Student: How can a small protein cover greasy side chains while also satisfying nearby charges and the exposed backbone of a strand? That is the problem posed by this site on a DUF22 domain-containing protein from a Thermoprotei archaeon.

The target sequence: MPIVIKLPVEVKEIRPITVCFIAEVPYMMPTEVKIPNEVLKKLRESGLPDGYPVSICVAPLKYVEEKEGCVRLEDPEVFGLPVAAIVYFRYDRGIRLSELFWDLFAAGYRKYLEGLKKGDPVKVRIVIHAALFVIEREKSNVEKS

The starting design, an 84-residue minibinder: MVEVMAFEIDGKYYLIAKKNVDKEELEKLKKKLGEKGFEVEVVILGDDDLSNEILEEFRRKAKNIFISDDDDELIDFLEFLRNQ

Modelled complex:
Amino acid sequence: MPIVIKLPVEVKEIRPITVCFIAEVPYMMPTEVKIPNEVLKKLRESGLPDGYPVSICVAPLKYVEEKEGCVRLEDPEVFGLPVAAIVYFRYDRGIRLSELFWDLFAAGYRKYLEGLKKGDPVKVRIVIHAALFVIEREKSNVEKS
Amino acid sequence: MVEVMAFEIDGKYYLIAKKNVDKEELEKLKKKLGEKGFEVEVVILGDDDLSNEILEEFRRKAKNIFISDDDDELIDFLEFLRNQ
Repeated sequence: MPIVIKLPVEVKEIRPITVCFIAEVPYMMPTEVKIPNEVLKKLRESGLPDGYPVSICVAPLKYVEEKEGCVRLEDPEVFGLPVAAIVYFRYDRGIRLSELFWDLFAAGYRKYLEGLKKGDPVKVRIVIHAALFVIEREKSNVEKS
Repeated sequence: MVEVMAFEIDGKYYLIAKKNVDKEELEKLKKKLGEKGFEVEVVILGDDDLSNEILEEFRRKAKNIFISDDDDELIDFLEFLRNQ
């Protein structure tokens, strides 16, 4: 049986792309986070197309308990599954932390962020992951079966 | 289009939206997805503890969570999942 299947293209390689940066954002408030120019440059050099699906992982950065009995998150890996969602990436836009994204974030981190109020500044690490499917398509010798 | 969270669990497709969502736009989206062959389960989240528990369970069970406010992006993503 030929391997002609529902997916009419053959994937030659999967090339991972990973970049990250730190931002300070208003907790639980919708916002758009500007991507630093050096990060955008890395994404272009890695070959990430505009409109390509990426995974956005946002985690609070460690900060130290300074008083009271409140405990702050130190490292996102300590608090279970990372909070990530897939979105379509655009070079002319920032990373949108929408109401739905904040709900997803809170579902993962709320119990570790007690003491933060809506609008309080929180430092987050934003990681952009993509799996770039390298397809052999132009001048392909794939025969119609 | 309204913003939704979309994912698949055990071959079923789910759309999550906030309770303040434009219900007419959500129904238009559901109908458009149905015309493309996607039967989706719509879940409306409030701000209460039950909604948070539901979202945490979906977060744990879903392999990929997609967030979008663009119908074409959503359709493309769901078609990608269906063709897996």

Tutor: Every structure and outcome here is computed, and none is measured. The starting design pairs its fourth strand with the target's strand at Ile86 and lies against the target helix carrying Leu100 and Leu104. Mutations are always in the binder, and each round is compared with the working design, the best so far.

Student: Round one brings p.Met5Leu and p.Phe80Tyr. Met5 rests on target Leu100, while Phe80 has no lasting target contact. What happens?

Tutor: The pair is predicted to impair binding greatly. Leu5 still meets Leu100, and Tyr80 only grazes target Phe133, so the contacts don't explain the loss.

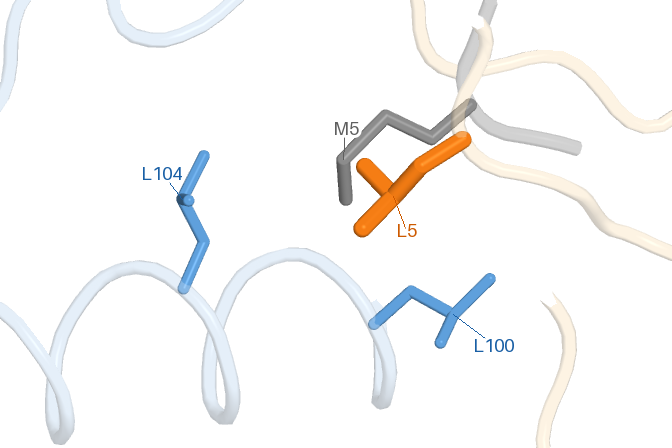
The site of p.Met5Leu beside Leu100 and Leu104, with the old side chain gray, the new one orange and target residues blue. In every panel, a dashed line is a polar contact in that particular model; only those that persist from model to model count as bonds in the text.

Student: What about p.Glu3Val with p.Ile65Val? Glu3 forms a salt bridge with target Arg96, hydrogen-bonds to Ser98 and touches Leu100. Ile65 pairs its backbone with target Ile86 and leans on Leu104.

Tutor: They are predicted to impair binding severely, and no reliable pose emerges. Valine cannot supply Glu3's polar bonds and has less reach than isoleucine, so either could be responsible.

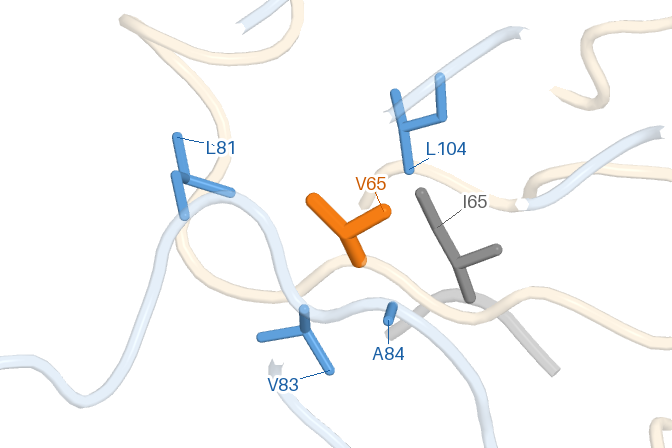
Position 65 with p.Ile65Val, near target Leu81, Val83, Ala84 and Leu104.

Student: Round three combines p.Leu55Ala and p.Phe66Lys. Leu55 sits against Asp103, Leu104 and Ala107 on the target helix; Phe66 covers the target strand from Ile86 to Tyr88.

Tutor: Predicted binding is heavily impaired, with the binder's placement uncertain. Alanine may leave a gap, while lysine brings charge to a largely nonpolar surface.

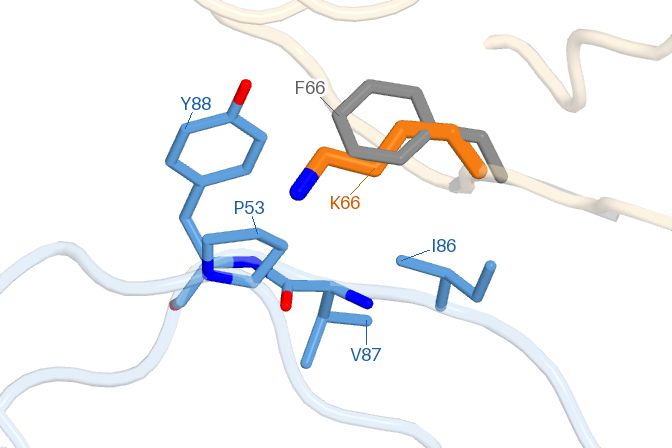
The p.Phe66Lys variant laid onto the earlier pose, with target Pro53, Ile86, Val87 and Tyr88.

Student: And p.Arg60Lys with p.Ile67Phe? Arg60, on the second helix, brushes target Leu81. Ile67 nestles against target Ala85 and Phe101, its backbone bonded to Ile86.

Tutor: This round is predicted to impair binding sharply and gives no trustworthy arrangement. Lysine keeps the charge, so I suspect the ring's fit at 67, though the effects aren't separated.

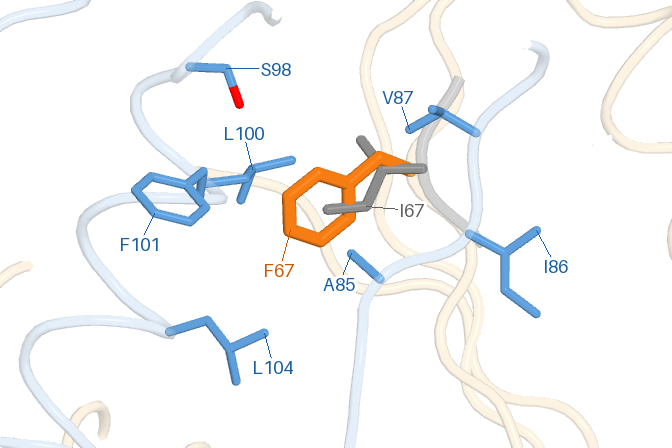
The p.Ile67Phe site among target residues including Ala85, Ile86 and Phe101.

Student: Round five has p.Leu55Asp, at the helix contact, and p.Asp69Ile, in a loop where the aspartate pairs with target Arg96.

Tutor: Together they are predicted to impair binding badly, leaving the pose unresolved. Plausibly, Asp55 repels target Asp103, and isoleucine cannot form the salt bridge.

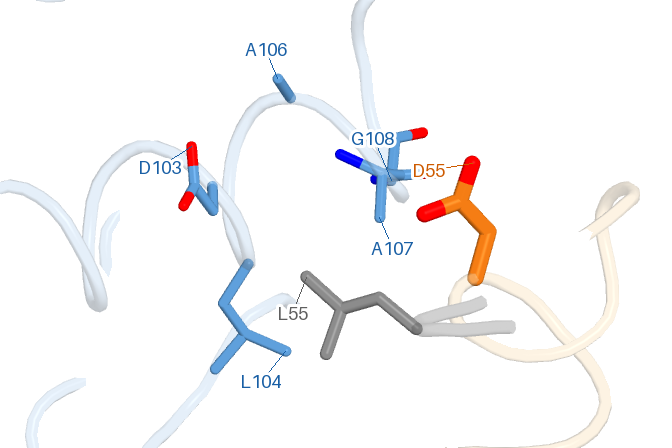
The p.Leu55Asp variant overlaid on the earlier pose, near target Asp103, Leu104 and Ala107.

Student: Suppose p.Glu3Asp and p.Ile67Ala shorten the side chains that reach target Arg96 and Phe101, respectively?

Tutor: A large impairment of binding is predicted. Asp3 keeps the Ser98 bond and gains one to Leu100's backbone, but loses Arg96 and approaches the like-charged target Glu99, as does binder Asp47. Ala67 retains its backbone pairing but gives up Ala85 and Phe101. Binder Met5 and Phe7 pick up nonpolar contacts while Leu55, Arg59 and Ile65 shed contacts, suggesting a shifted, poorer fit.

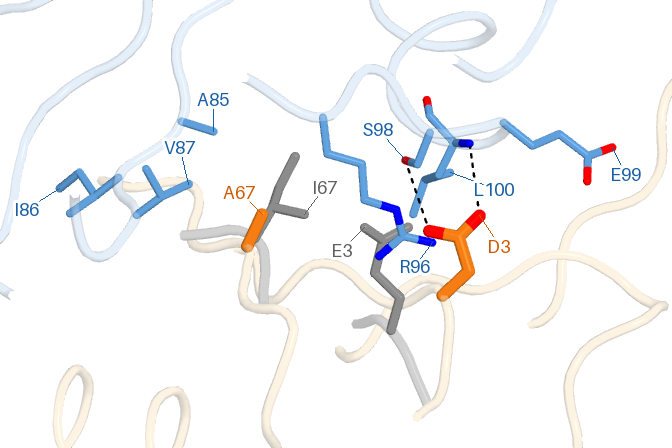
The p.Glu3Asp and p.Ile67Ala sites, with target residues including Ala85, Ile86, Arg96 and Glu99.

Student: Round seven pairs p.Leu55Tyr with p.Ile65Leu. Both original residues touch target Leu104.

Tutor: The prediction is that they impair binding greatly, with no dependable pose. Tyrosine may crowd the helix, and leucine generally suits a strand less well than isoleucine.

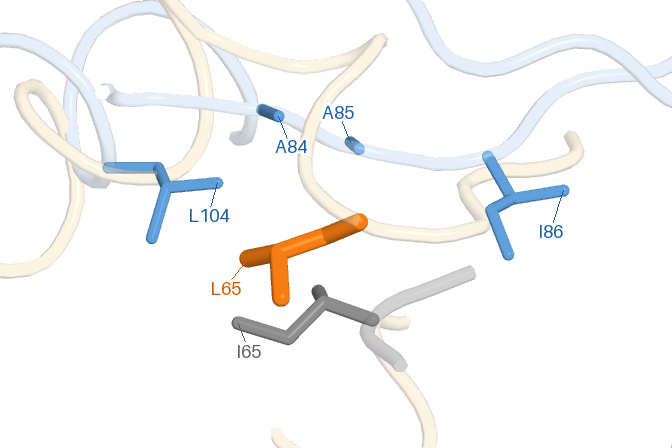
The p.Ile65Leu variant placed on the earlier pose, beside target Ala84, Ala85, Ile86 and Leu104.

Student: How do p.Asp69Trp and p.Asn83Met fare? Asp69 is the partner of target Arg96, and Asn83, on the third helix, makes no steady target contact.

Tutor: They are predicted to impair binding severely, and the complex is left ill defined. As with isoleucine at 69, the missing negative charge is a plausible cause.

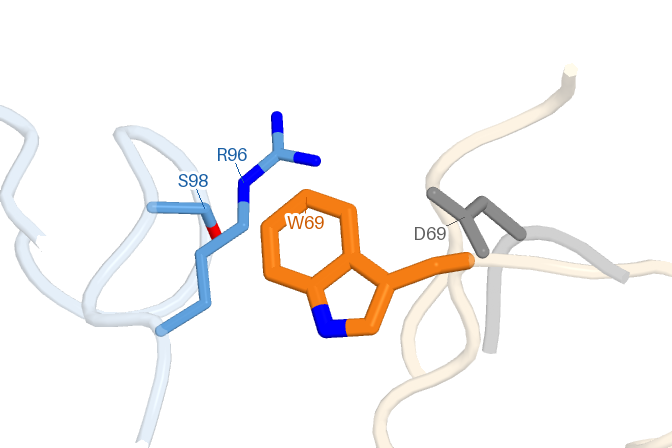
A close view of p.Asp69Trp with target Arg96 and Ser98.

Student: Round nine introduces p.Arg59Phe and p.Phe66Tyr. Arg59 hydrogen-bonds to the backbone of target Leu81 and Pro82 and lies against Leu81 and Leu104. Phe66 covers the target strand.

Tutor: Binding is predicted to be much impaired, without a credible pose. Phenylalanine cannot donate arginine's hydrogen bonds, and tyrosine's hydroxyl may be unwelcome at 66.

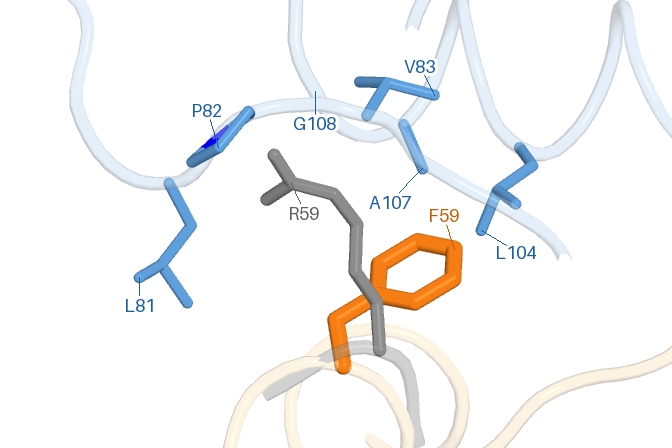
The p.Arg59Phe variant superposed on the earlier pose, near target Leu81, Pro82 and Leu104.

Student: Then p.Glu3Gln and p.Ile67Trp, again at the contacts with target Arg96 and Phe101?

Tutor: These are predicted to impair binding drastically, and where the binder sits is unclear. Glutamine lacks the charge for a salt bridge, and tryptophan may be too bulky.

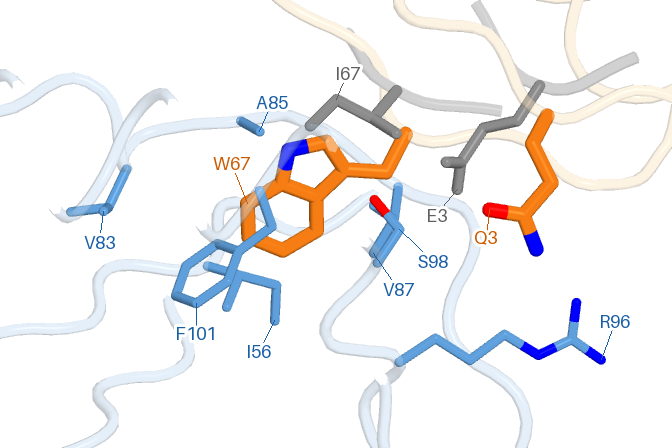
The p.Ile67Trp and p.Glu3Gln sites, with target residues including Ala85, Arg96, Ser98 and Phe101.

Student: Round eleven uses p.Glu3Asp and p.Leu55Val, where the originals meet target Arg96 and the helix around Leu104.

Tutor: This too is predicted to impair binding greatly, with no settled pose. Charge and greasiness are conserved, so reach may matter. Valine is also less comfortable in a helix.

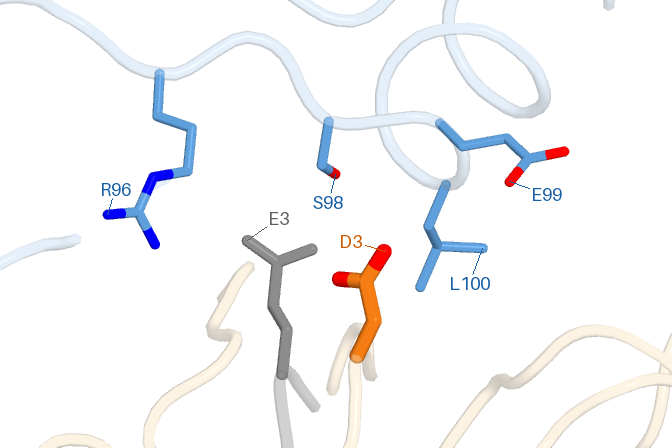
The p.Glu3Asp site beside target Arg96, Ser98, Glu99 and Leu100.

Student: What if p.Glu3Gln, at the Arg96 salt bridge, comes with p.Ile67Val, against target Ala85 and Phe101?

Tutor: Predicted binding is again severely impaired, and the placement is unreliable. Valine might underfill the space, but the lost charge could be enough by itself.

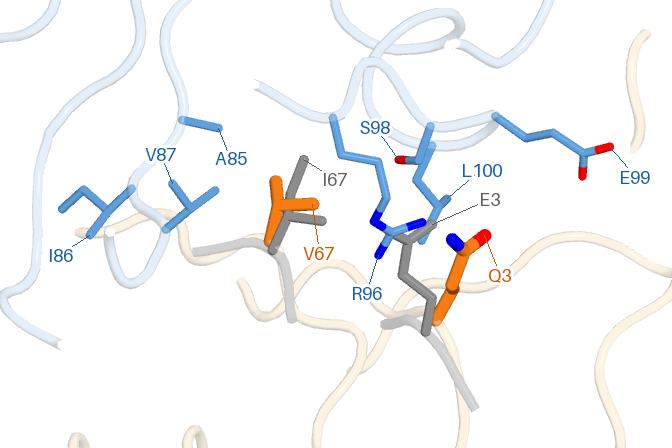
The p.Ile67Val and p.Glu3Gln variant laid onto the earlier pose, near target Ala85, Ile86, Arg96 and Ser98.

Student: Round thirteen makes p.Leu55Phe, at the helix contact, and p.Glu73Lys. Glu73, on the third helix, rests on target Tyr88 and forms a salt bridge with Arg90.

Tutor: The combination is predicted to impair binding heavily and yields no convincing pose. Lysine would face another positive charge, and a ring may fit poorly at 55.

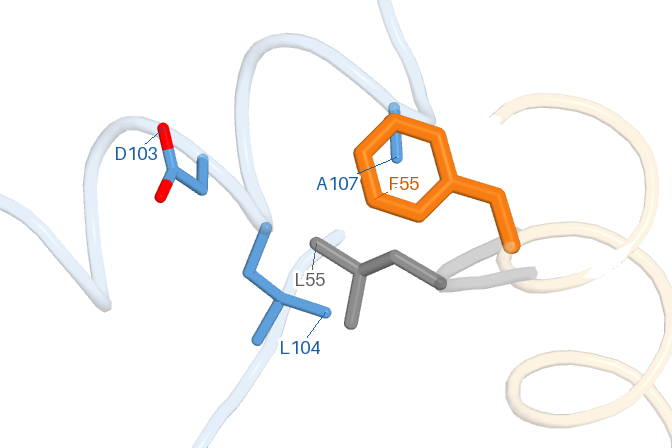
The p.Leu55Phe variant set onto the earlier pose, with target Asp103, Leu104 and Ala107.

Student: Now p.Asn20Gly and p.Asn64Glu, both in loops. Asn20 grazes target Glu99, and Asn64 lies against target Ile86.

Tutor: They are predicted to improve binding greatly, and this variant replaces the start as the working design. Gly20 has no steady target contact and Glu64 still touches Ile86, so the contacts offer little explanation. Glycine may ease the loop's turn, but neither mutation can be credited alone.

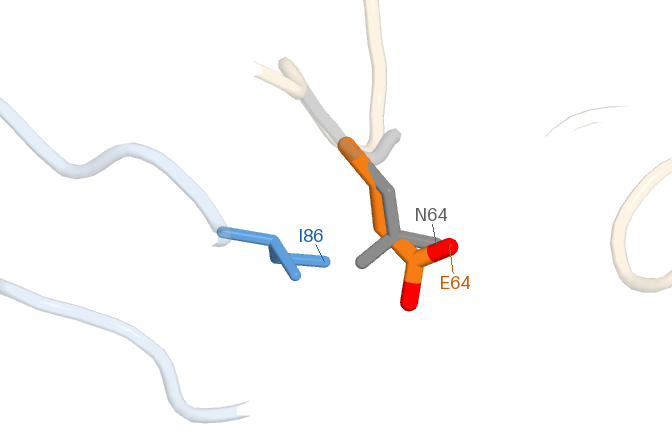
A close view of p.Asn64Glu next to target Ile86.

Student: On that background, round fifteen adds p.Asn52His and p.Ile67Leu. Asn52, on the second helix, touches target Arg110; Ile67 still meets Ala85 and Phe101 and pairs with Ile86.

Tutor: Those are predicted to impair binding sharply, leaving the pose in doubt. Leucine matches isoleucine's size, so shape may matter at 67, although His52 could also be responsible.

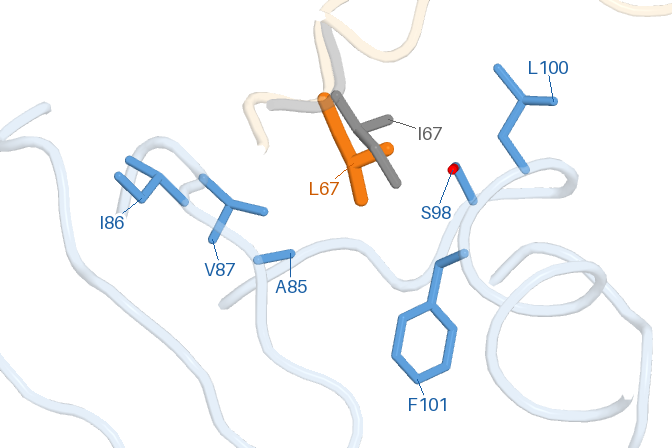
The p.Ile67Leu site among target residues including Ala85, Ile86, Leu100 and Phe101.

Student: What of p.Glu3Gln with p.Glu73Met? These glutamates pair with target Arg96 and Arg90, respectively.

Tutor: They are predicted to impair binding by a wide margin. Gln3 keeps target Ser98 and Leu100, and Met73 keeps Tyr88, but both salt bridges vanish and binder Glu64 leaves Ile86. With so much else retained, the charges probably matter.

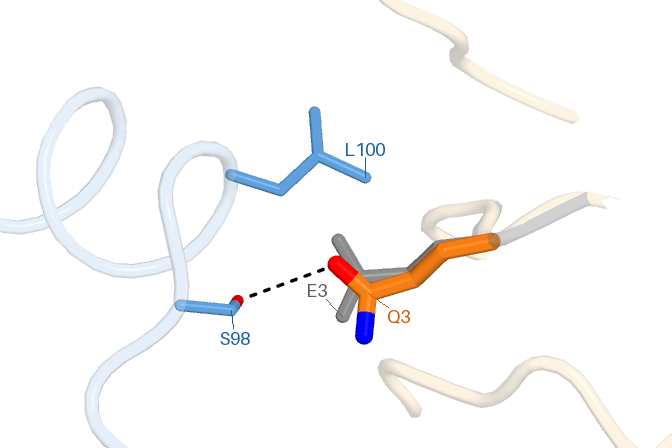
The p.Glu3Gln site with target Ser98 and Leu100, the old binder laid onto the new pose.

Student: Round seventeen brings p.Leu50Asp and p.Phe66Leu. Leu50, on the second helix, has no stable target contact. In the working design, Phe66 rests on target Ile86 and Tyr88.

Tutor: This pair is predicted to improve binding clearly and is carried forward. Leu66 keeps both partners, and Asp50 stays off the target. Binder Arg60 now settles against Leu81, while Glu64 loses Ile86 and Ile65 loses Leu104. Position 66 evidently needs no ring, but either mutation could supply the gain.

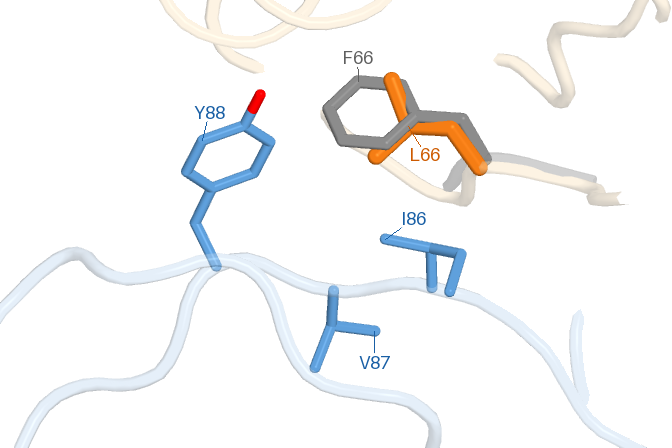
The p.Phe66Leu site with target Ile86, Val87 and Tyr88.

Student: Which design is best overall?

Tutor: That one, carrying p.Asn20Gly, p.Leu50Asp, p.Asn64Glu and p.Phe66Leu. It is predicted to bind far better than the start, with a confidently modelled interface.

Its sequence: MVEVMAFEIDGKYYLIAKKGVDKEELEKLKKKLGEKGFEVEVVILGDDDDSNEILEEFRRKAKEILISDDDDELIDFLEFLRNQ

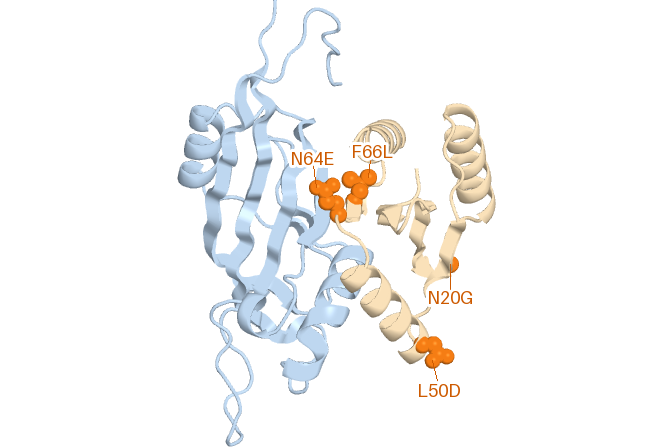
The whole final complex, target pale blue and binder pale orange, with side chains that differ from the start as orange spheres.

Student: So what does this target want from a binder?

Tutor: The predictions favor a strand whose backbone pairs with target Ile86 through binder Ile65 and Ile67, with Ile67 fitted against Ala85 and Phe101 and a nonpolar residue such as leucine at 66 covering Ile86 and Tyr88. Binder Met5 and Leu55 supply medium-sized greasy side chains for the target helix, and Arg59 donates hydrogen bonds to the backbone of target Leu81 and Pro82.

Around that core, they favor complementary charges: binder Glu3 and Asp69 for Arg96, Glu73 for Arg90, and Lys18 for Asp103. They argue against removing those acids, shortening Glu3, placing like charges together, or changing the size or branching at 55 and 67. Since every mutation came with a partner, these preferences remain inferences.